# Side-chain swaps in a minibinder against a Streptomyces immunity protein 35 domain

The target is an immunity protein 35 domain-containing protein from Streptomyces: MTDREAAVRAVEEQLEREYREWRAAGVDAVRTMVVDVEPHELVWIVSCQSEEYVRTGDTAFLLVGGGPYLVDRVDGGLHRIGAVSAVTGAWEDDYRSRIRGLPVRTAVDELHDALRAVAAARGRLHAVRALRRKLPVLSPAEALAYVSGLTAGAVPPHLLEVATGELVEPLDPVCAVKTVRPGSSGRAR

The starting binder has 67 residues: MKVVLSKEQFEKFVRLERIFNELVEKYKKSGKKDLEVLRQIKKYSKEFIKYFEKYTGIPPDKYARIF

Folding the sequences together gives this model.
């Protein structure tokens, strides 16, 4: 488990490494510091800013870009996300699935719950009609196979791909989690 | 701390952030000596700041390493 102070230390070490890299390249780099730590279910969210902006409030020294660091609460892995991902939360499902290997609930899962509820309350043919309203790309035969598979325990894979393509928007690469330093035990769970 | 953005706002911020990331990589590849690329990085930083607080209500310093 990685506590708040260990998370801050990990980020401070990374900031020092980045500063040294910029200085070694001949750039009069800006020193940065941790300015906020926000708890999250999976990580510590660690925000940073230039020391000069913190000291003076002068927006000429305000660093914009790069986004916060994420420190994994379990294995201490260090990751980073962009500003858009941070403010929208787009990183969360990417982190859960790709970094932690945890299940992620999608619009397809919501569809399945709704179809099961309709099938239980009003019968399979009503669920087929509901499915076709949501996914009109499916033929009547495909929708029947979908609902029949769902109630029998497995939606045919090719139909599941259709539902996924229609309902689940791909993650924009700008919003993806970027690993800076992997954790001590590798992939959690 | 999640902010809901319209599709138009989301696309605008993503475009600005992608351009910024590309310019930073270009600047790094030049050995951090291409002053025109650095000028462009500063230009897109200012544009991002202009919209960030306006649309999110969150002060830019909370997300301090944005640029």
């Amino acid at each position: 488990m990685t506590d708040r102070e260990a998370a801050v230390r990990a980020v401070e070490e990374q900031l020092e490494r980045e500063y040294r890299e910029w200085r070694a390249a001949g750039v009069d780099a800006v020193r940065t510091m941790v300015v906020d730590v926000e708890p999250h279910e999976l990580v510590w969210i660690v925000s940073c800013q230039s020391e000069e902006y913190v000291r003076t409030g002068d927006t000429a020294f305000l660093l914009v870009g790069g986004g916060p660091y994420l420190v994994d609460r379990v294995d201490g892995g260090l990751h980073r996300i962009g500003a858009v991902s941070a403010v929208t939360g787009a990183w969360e499902d990417d982190y859960r699935s790709r970094i932690r290997g945890l299940p992620v609930r999608t619009a397809v899962d919501e569809l399945h719950d709704a179809l099961r509820a309709v099938a239980a309350a009003r019968g399979r043919l009503h669920a087929v009609r509901a499915l076709r309203r949501k996914l009109p790309v499916l033929s009547p035969a495909e929708a029947l196979a979908y609902v029949s598979g769902l109630t029998a325990g497995a939606v045919p894979p090719h139909l599941l791909e259709v539902a996924t393509g229609e309902l689940v928007e791909p993650l924009d690469p700008v919003c993806a989690v970027k690993t800076v330093r992997p954790g001590s035990s590798g992939r959690a769970r | 701390m999640k902010v809901v953005l319209s599709k138009e706002q989301f696309e605008k911020f993503v475009r600005l952030e992608r351009i910024f990331n590309e310019l930073v990589e270009k600047y790094k590849k030049s050995g951090k000596k291409d002053l025109e690329v650095l000028r462009q990085i500063k230009k897109y930083s200012k544009e991002f700041i202009k919209y960030f607080e306006k649309y999110t209500g969150i002060p830019p310093d909370k997300y301090a390493r944005i640029f």

The site combines a helical patch on the target (A83, V84, V87, T88), a glycine-rich loop from L62 to P68, and a nonpolar stretch at V174 and C175. The binder meets it with two helices and loops at both ends. All structures and changes in binding described here are computed, not measured. Each round is compared with the baseline, the best design up to that point.

## Round 1: F13→L

F13→L raises predicted affinity sharply and sets a new baseline. On binder helix 1, phenylalanine only grazes target V84, whereas leucine settles against it, and binder F52 picks up target A83. The smaller side chain probably lets the helices seat better.

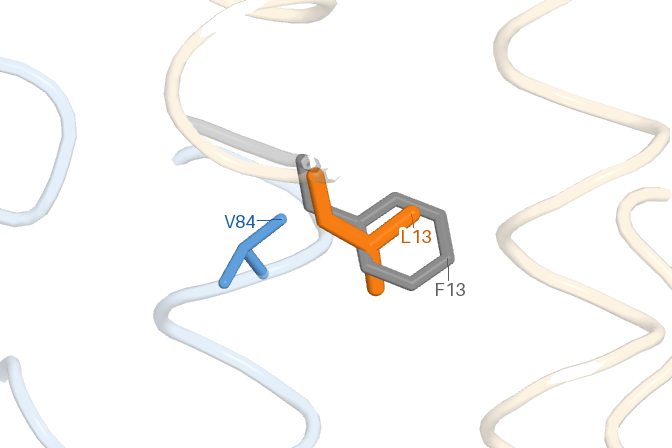
F13→L beside target V84, with the old side chain gray, the new one orange and the target blue. Each close-up shows one of several predicted models, with close polar atoms joined by dashes; the text follows the consensus of the predictions, so the two can differ.

## Round 2: K32→R

In the K32→R variant, the modelled interaction is preserved. The loop lysine lies against target W22, A25 and V27, and arginine keeps all but A25. Either long, positive side chain seems to serve, and K32 stays.

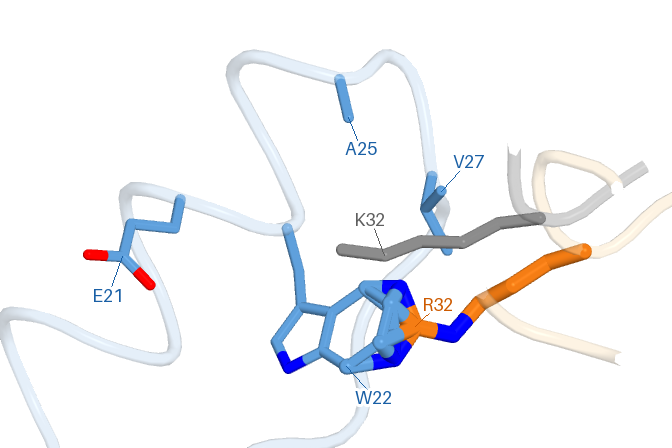
K32→R with target E21, W22, A25 and V27.

## Round 3: F52→N

F52→N is predicted to be detrimental to binding. The helix 2 ring covers target A83 and V87, while the small, polar asparagine holds neither. Binder V3 also loses its packing against V87, so the ring may support a wider hydrophobic cluster. F52 stays.

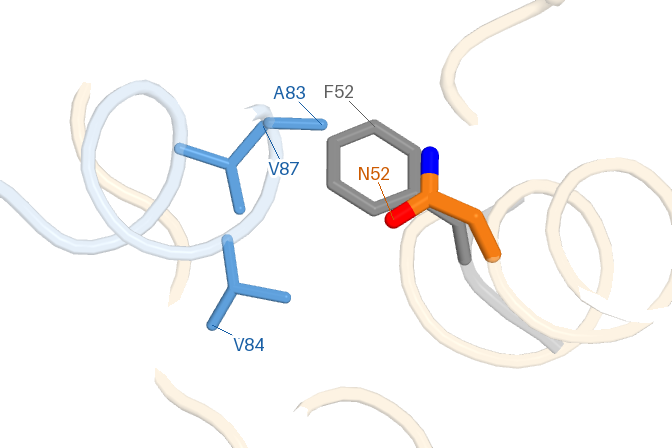
F52→N with target A83, V84 and V87.

## Round 4: K42→R

The K42→R variant is expected to associate about as readily as the baseline. Neither residue at this helix 2 position engages the target steadily, and the charge is unchanged. The swap is left behind.

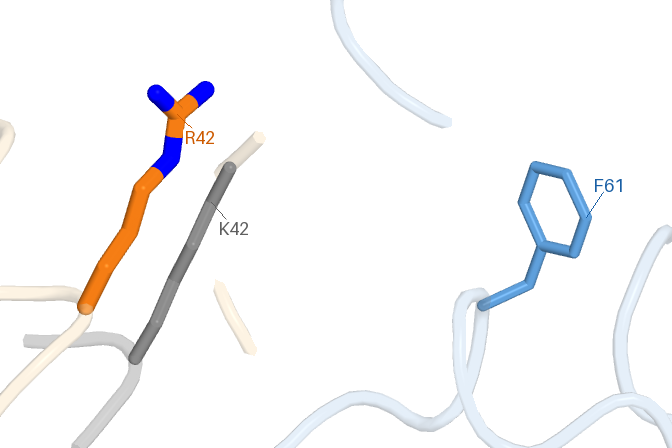
K42→R with target F61.

## Round 5: V14→S and Y63→S

With V14→S and Y63→S, binding is strongly disfavoured in the model. On helix 1, V14 rests against target D172 and V174, which serine scarcely reaches. In the C-terminal loop, Y63 covers target G67, P68, A83 and V87, and serine lets all of them go. Both swaps remove nonpolar surface, so either could contribute, and neither is kept.

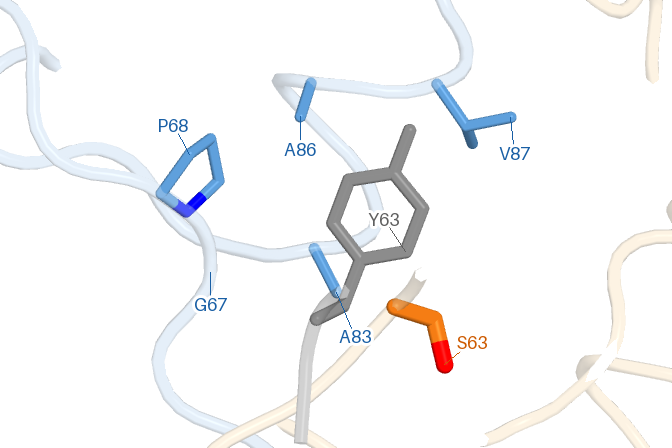
Y63→S with target G67, P68, A83, A86 and V87.

## Round 6: K2→I

With K2→I in place, predicted binding is far weaker. Near the binder's N-terminus, lysine lies along target T88 and G89 and forms a salt bridge with E92. Isoleucine only brushes these residues, and the binder shifts. The position appears to need reach, positive charge or both, and K2 stays.

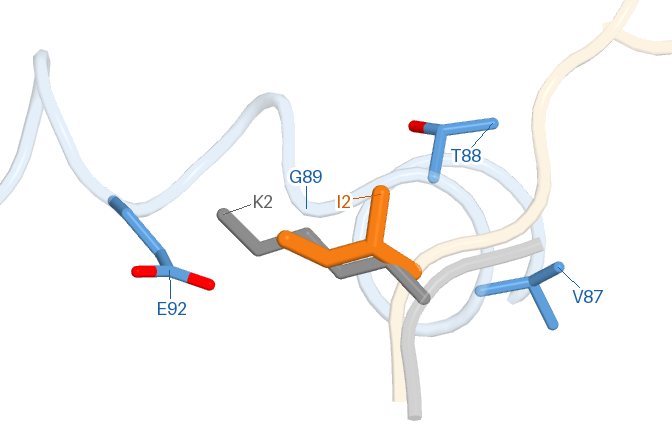
K2→I with target V87, T88, G89 and E92.

## Round 7: D61→H and I66→L

Together, D61→H and I66→L keep predicted affinity at baseline. Histidine retains the contact with target Y53 but loses a backbone hydrogen bond with Q49. Further along the binder loop, leucine meets target L63, where isoleucine only skims V30 and T32. Gains and losses may cancel, and the baseline stands.

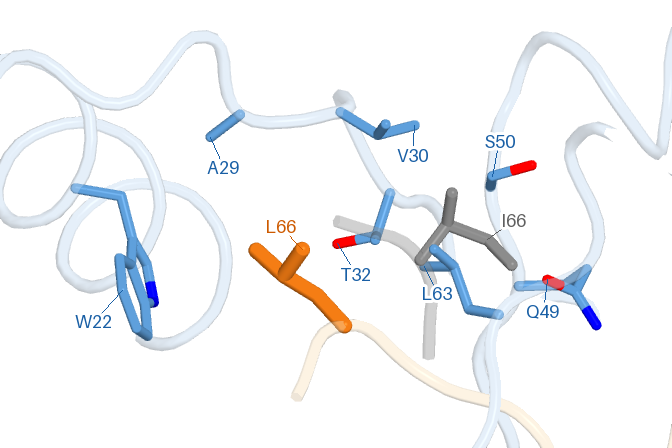
I66→L among target residues including V30, T32 and L63.

## Round 8: F20→I

In the F20→I variant, the computed interaction is strengthened, and this becomes the baseline. The helix 1 position actually loosens its contact with target G65, but binder S45 and I66 gain target V64 and L63, respectively. Removing the bulky ring plausibly lets other residues close in on this target loop.

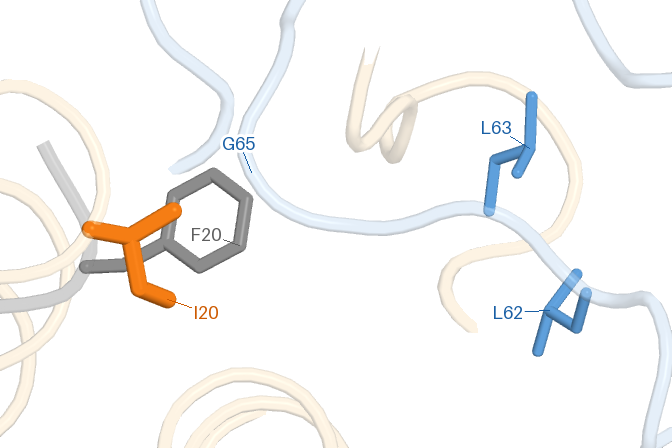
F20→I with target L62, L63 and G65.

## Round 9: V14→I

V14→I is predicted to be neutral. Isoleucine keeps target V84 and V174 but gives up D172, and binder I66 slips off target L63. The extra carbon seems tolerated without adding anything, so valine stays.

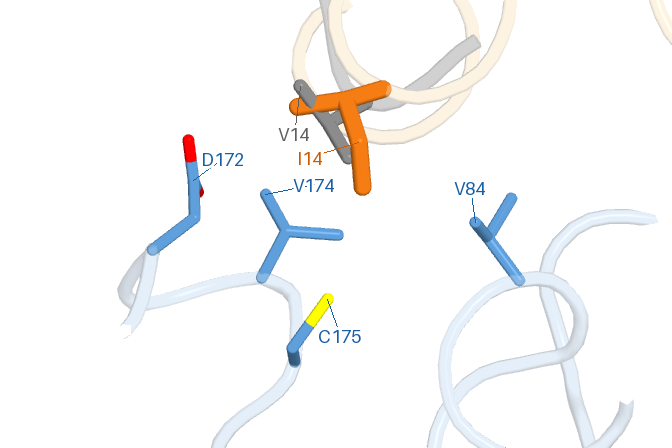
V14→I with target V84, D172, V174 and C175.

## Round 10: V3→Y

The V3→Y variant is expected to associate far less readily. This loop position keeps its backbone hydrogen bond with target V87 but loses the packing against it. Distant contacts go too, including binder D61's bond with target Q49, suggesting that accommodating the ring disturbs the wider interface. The swap is dropped.

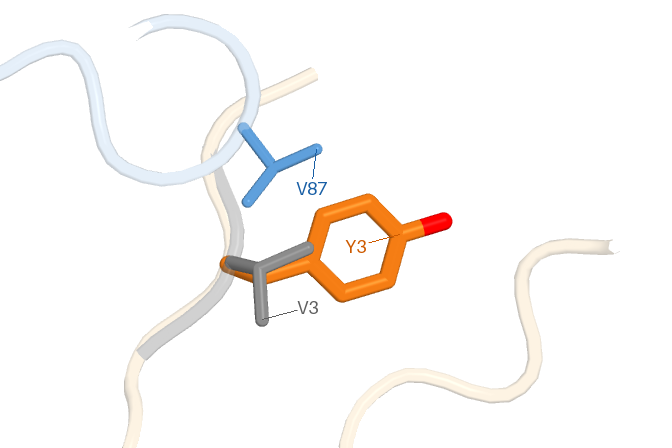
V3→Y beside target V87.

## Round 11: V24→A

Under V24→A, modelled binding is essentially unaffected. Valine on helix 1 touches target W22, and the shorter alanine has no lasting contact. That touch apparently contributes little, and the baseline is unchanged.

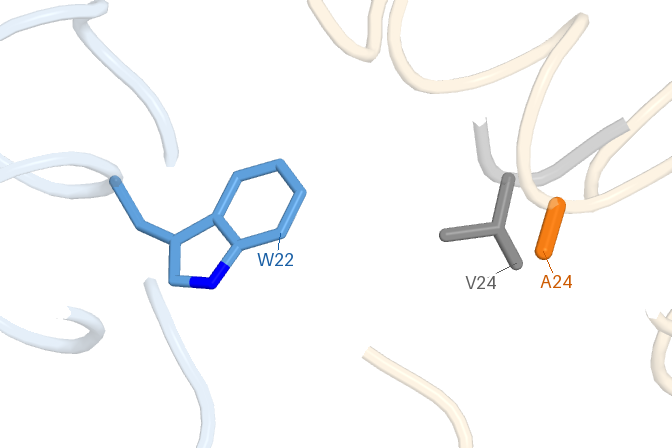
V24→A with target W22.

## Round 12: V14→S and V24→T

With V14→S and V24→T in place, predicted binding is weaker. Serine only grazes target V84, D172 and V174, threonine leaves target W22, and the binder shifts, pulling its L13 off V84. Since alanine at 24 gives up W22 harmlessly, serine is the likelier cause, though it is not tested alone. Neither swap is kept.

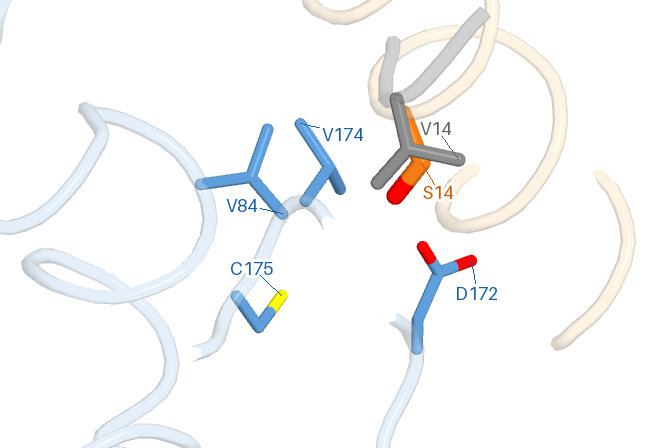
V14→S with target V84, D172, V174 and C175.

## Round 13: V24→T and I49→F

V24→T with I49→F leaves predicted affinity about level. Threonine again releases target W22, while phenylalanine on helix 2 takes over isoleucine's contact with target V64. The larger hydrophobe finds no new partner, and the baseline stands.

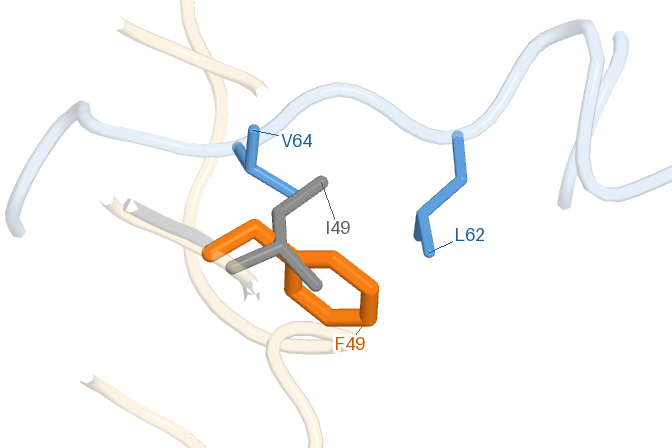
I49→F with target L62 and V64.

## Round 14: R18→K and Y27→W

In the variant with R18→K and Y27→W, the computed interaction is preserved. Both helix 1 swaps conserve the chemistry: lysine still leans on target V174, and tryptophan keeps target W22 while losing V27. Neither is carried forward.

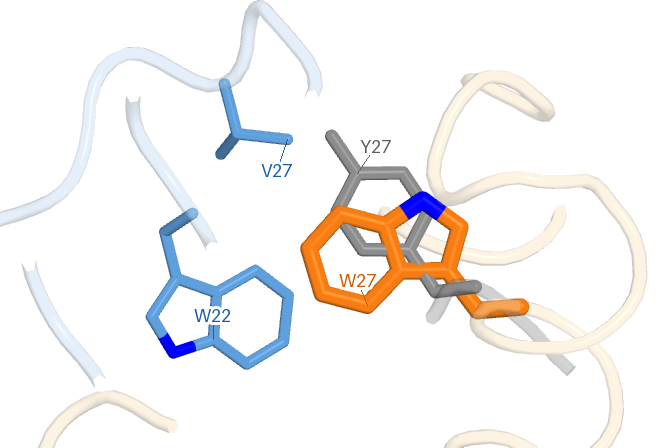
Y27→W with target W22 and V27.

## Round 15: Y63→L

Applied to this binder, Y63→L is predicted to be neutral. Yet leucine abandons target P68, A83, A86 and V87, and the binder repositions. Binder F67 reaches A83 and may compensate, but the contacts do not fully explain the tolerance. Y63 stays.

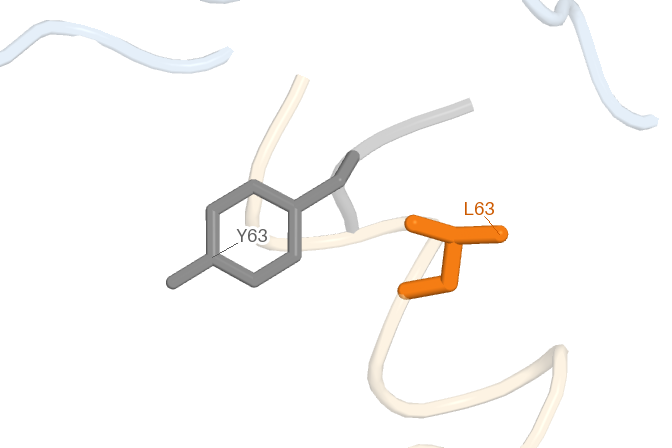
Y63→L with the old binder laid onto the new pose, and no target residue close enough to draw.

## Round 16: V14→F and Y63→A

The variant with V14→F and Y63→A is expected to associate far less readily. Phenylalanine trades target V84, D172 and V174 for C175, and alanine loses the tyrosine's contacts. The binder shifts, breaking the hydrogen bond from its E17 to the target V84 backbone. Crowding at 14 is plausible, but cannot be separated from truncation at 63. Both are dropped.

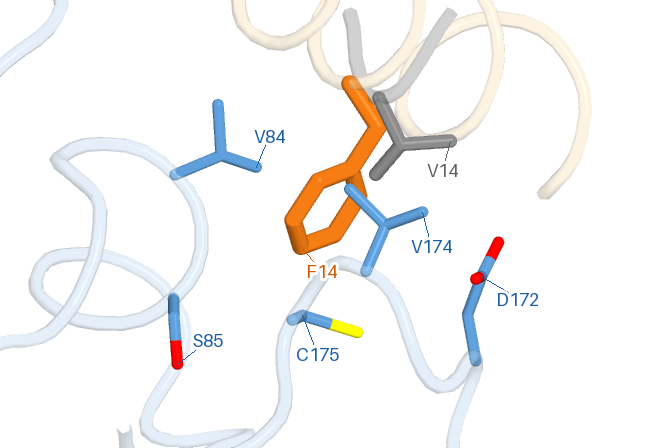
V14→F with target V84, S85, D172, V174 and C175.

## Round 17: V3→K and P59→F

With V3→K and P59→F, binding is favoured in the model, and both enter the baseline. Lysine keeps the backbone hydrogen bond and the packing with target V87, presumably using its aliphatic stem for the latter. In the C-terminal loop, phenylalanine reaches target L62, where proline has no stable partner. Binder A64 also gains target C48 and a backbone hydrogen bond with G67. The gain belongs to the pair.

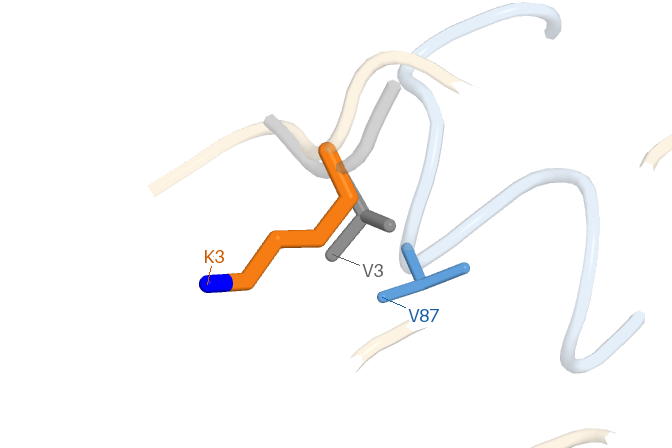
V3→K beside target V87.

## Round 18: K3→V and V14→T

With K3→V and V14→T in place, predicted binding is about the same. Valine holds target V87 as lysine does, and threonine, branched like valine, keeps target V84, D172 and V174. This hints that shape matters at 14 and that F59 underlies the previous gain, though neither effect is isolated. The baseline stands.

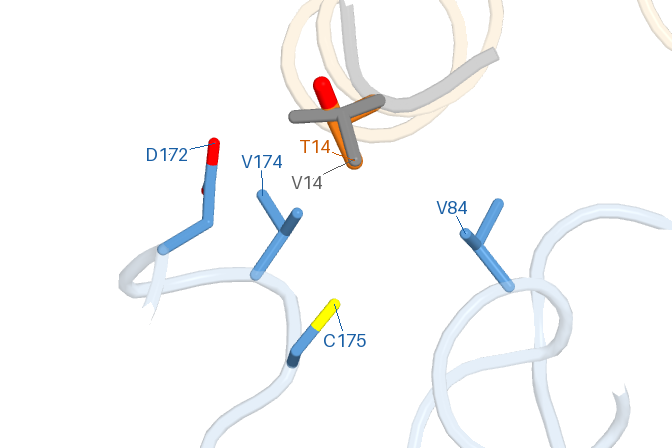
V14→T with target V84, D172, V174 and C175.

## The design with V3→K, F13→L, F20→I and P59→F

The best design comes from round 17 and is predicted to bind far better than the start, with a confidently modelled interface.

Its sequence is: MKKVLSKEQFEKLVRLERIINELVEKYKKSGKKDLEVLRQIKKYSKEFIKYFEKYTGIFPDKYARIF

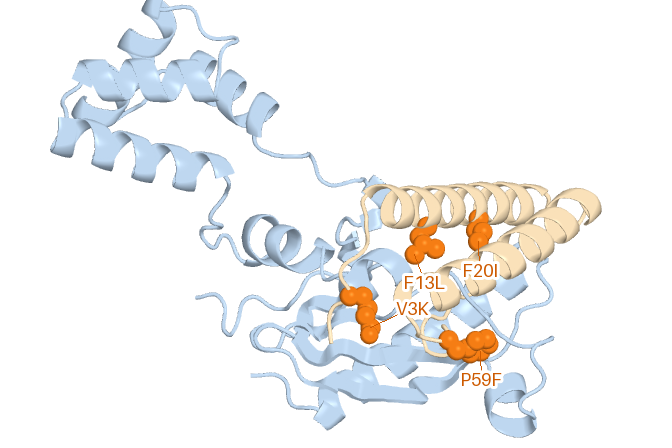
The whole complex, with the target pale blue, the binder pale orange and the side chains changed from the start as orange spheres.

## What this target wants from a binder

The predictions favour closely fitted hydrophobic cover for target A83, V84 and V87: leucine at binder position 13, phenylalanine at 52, and a compact, beta-branched residue at 14. At 20, facing the target's glycine-rich loop, isoleucine does better than phenylalanine. They also favour lysine at 2, paired with target E92, and valine or lysine at 3, bonded through the backbone to target V87.

In the best model, binder E17 hydrogen-bonds to the backbone of target A83 and V84, and binder F59 covers target L62, though neither is tested alone. Binder positions 24, 32 and 42 tolerate the swaps tried.

The predictions argue against isoleucine at 2, tyrosine at 3 and a small polar residue at 52. Serine or phenylalanine at 14 and very small residues at 63 are also suspect, on the evidence of paired swaps only. Aromatic bulk seems to pay only where the surface has room for it.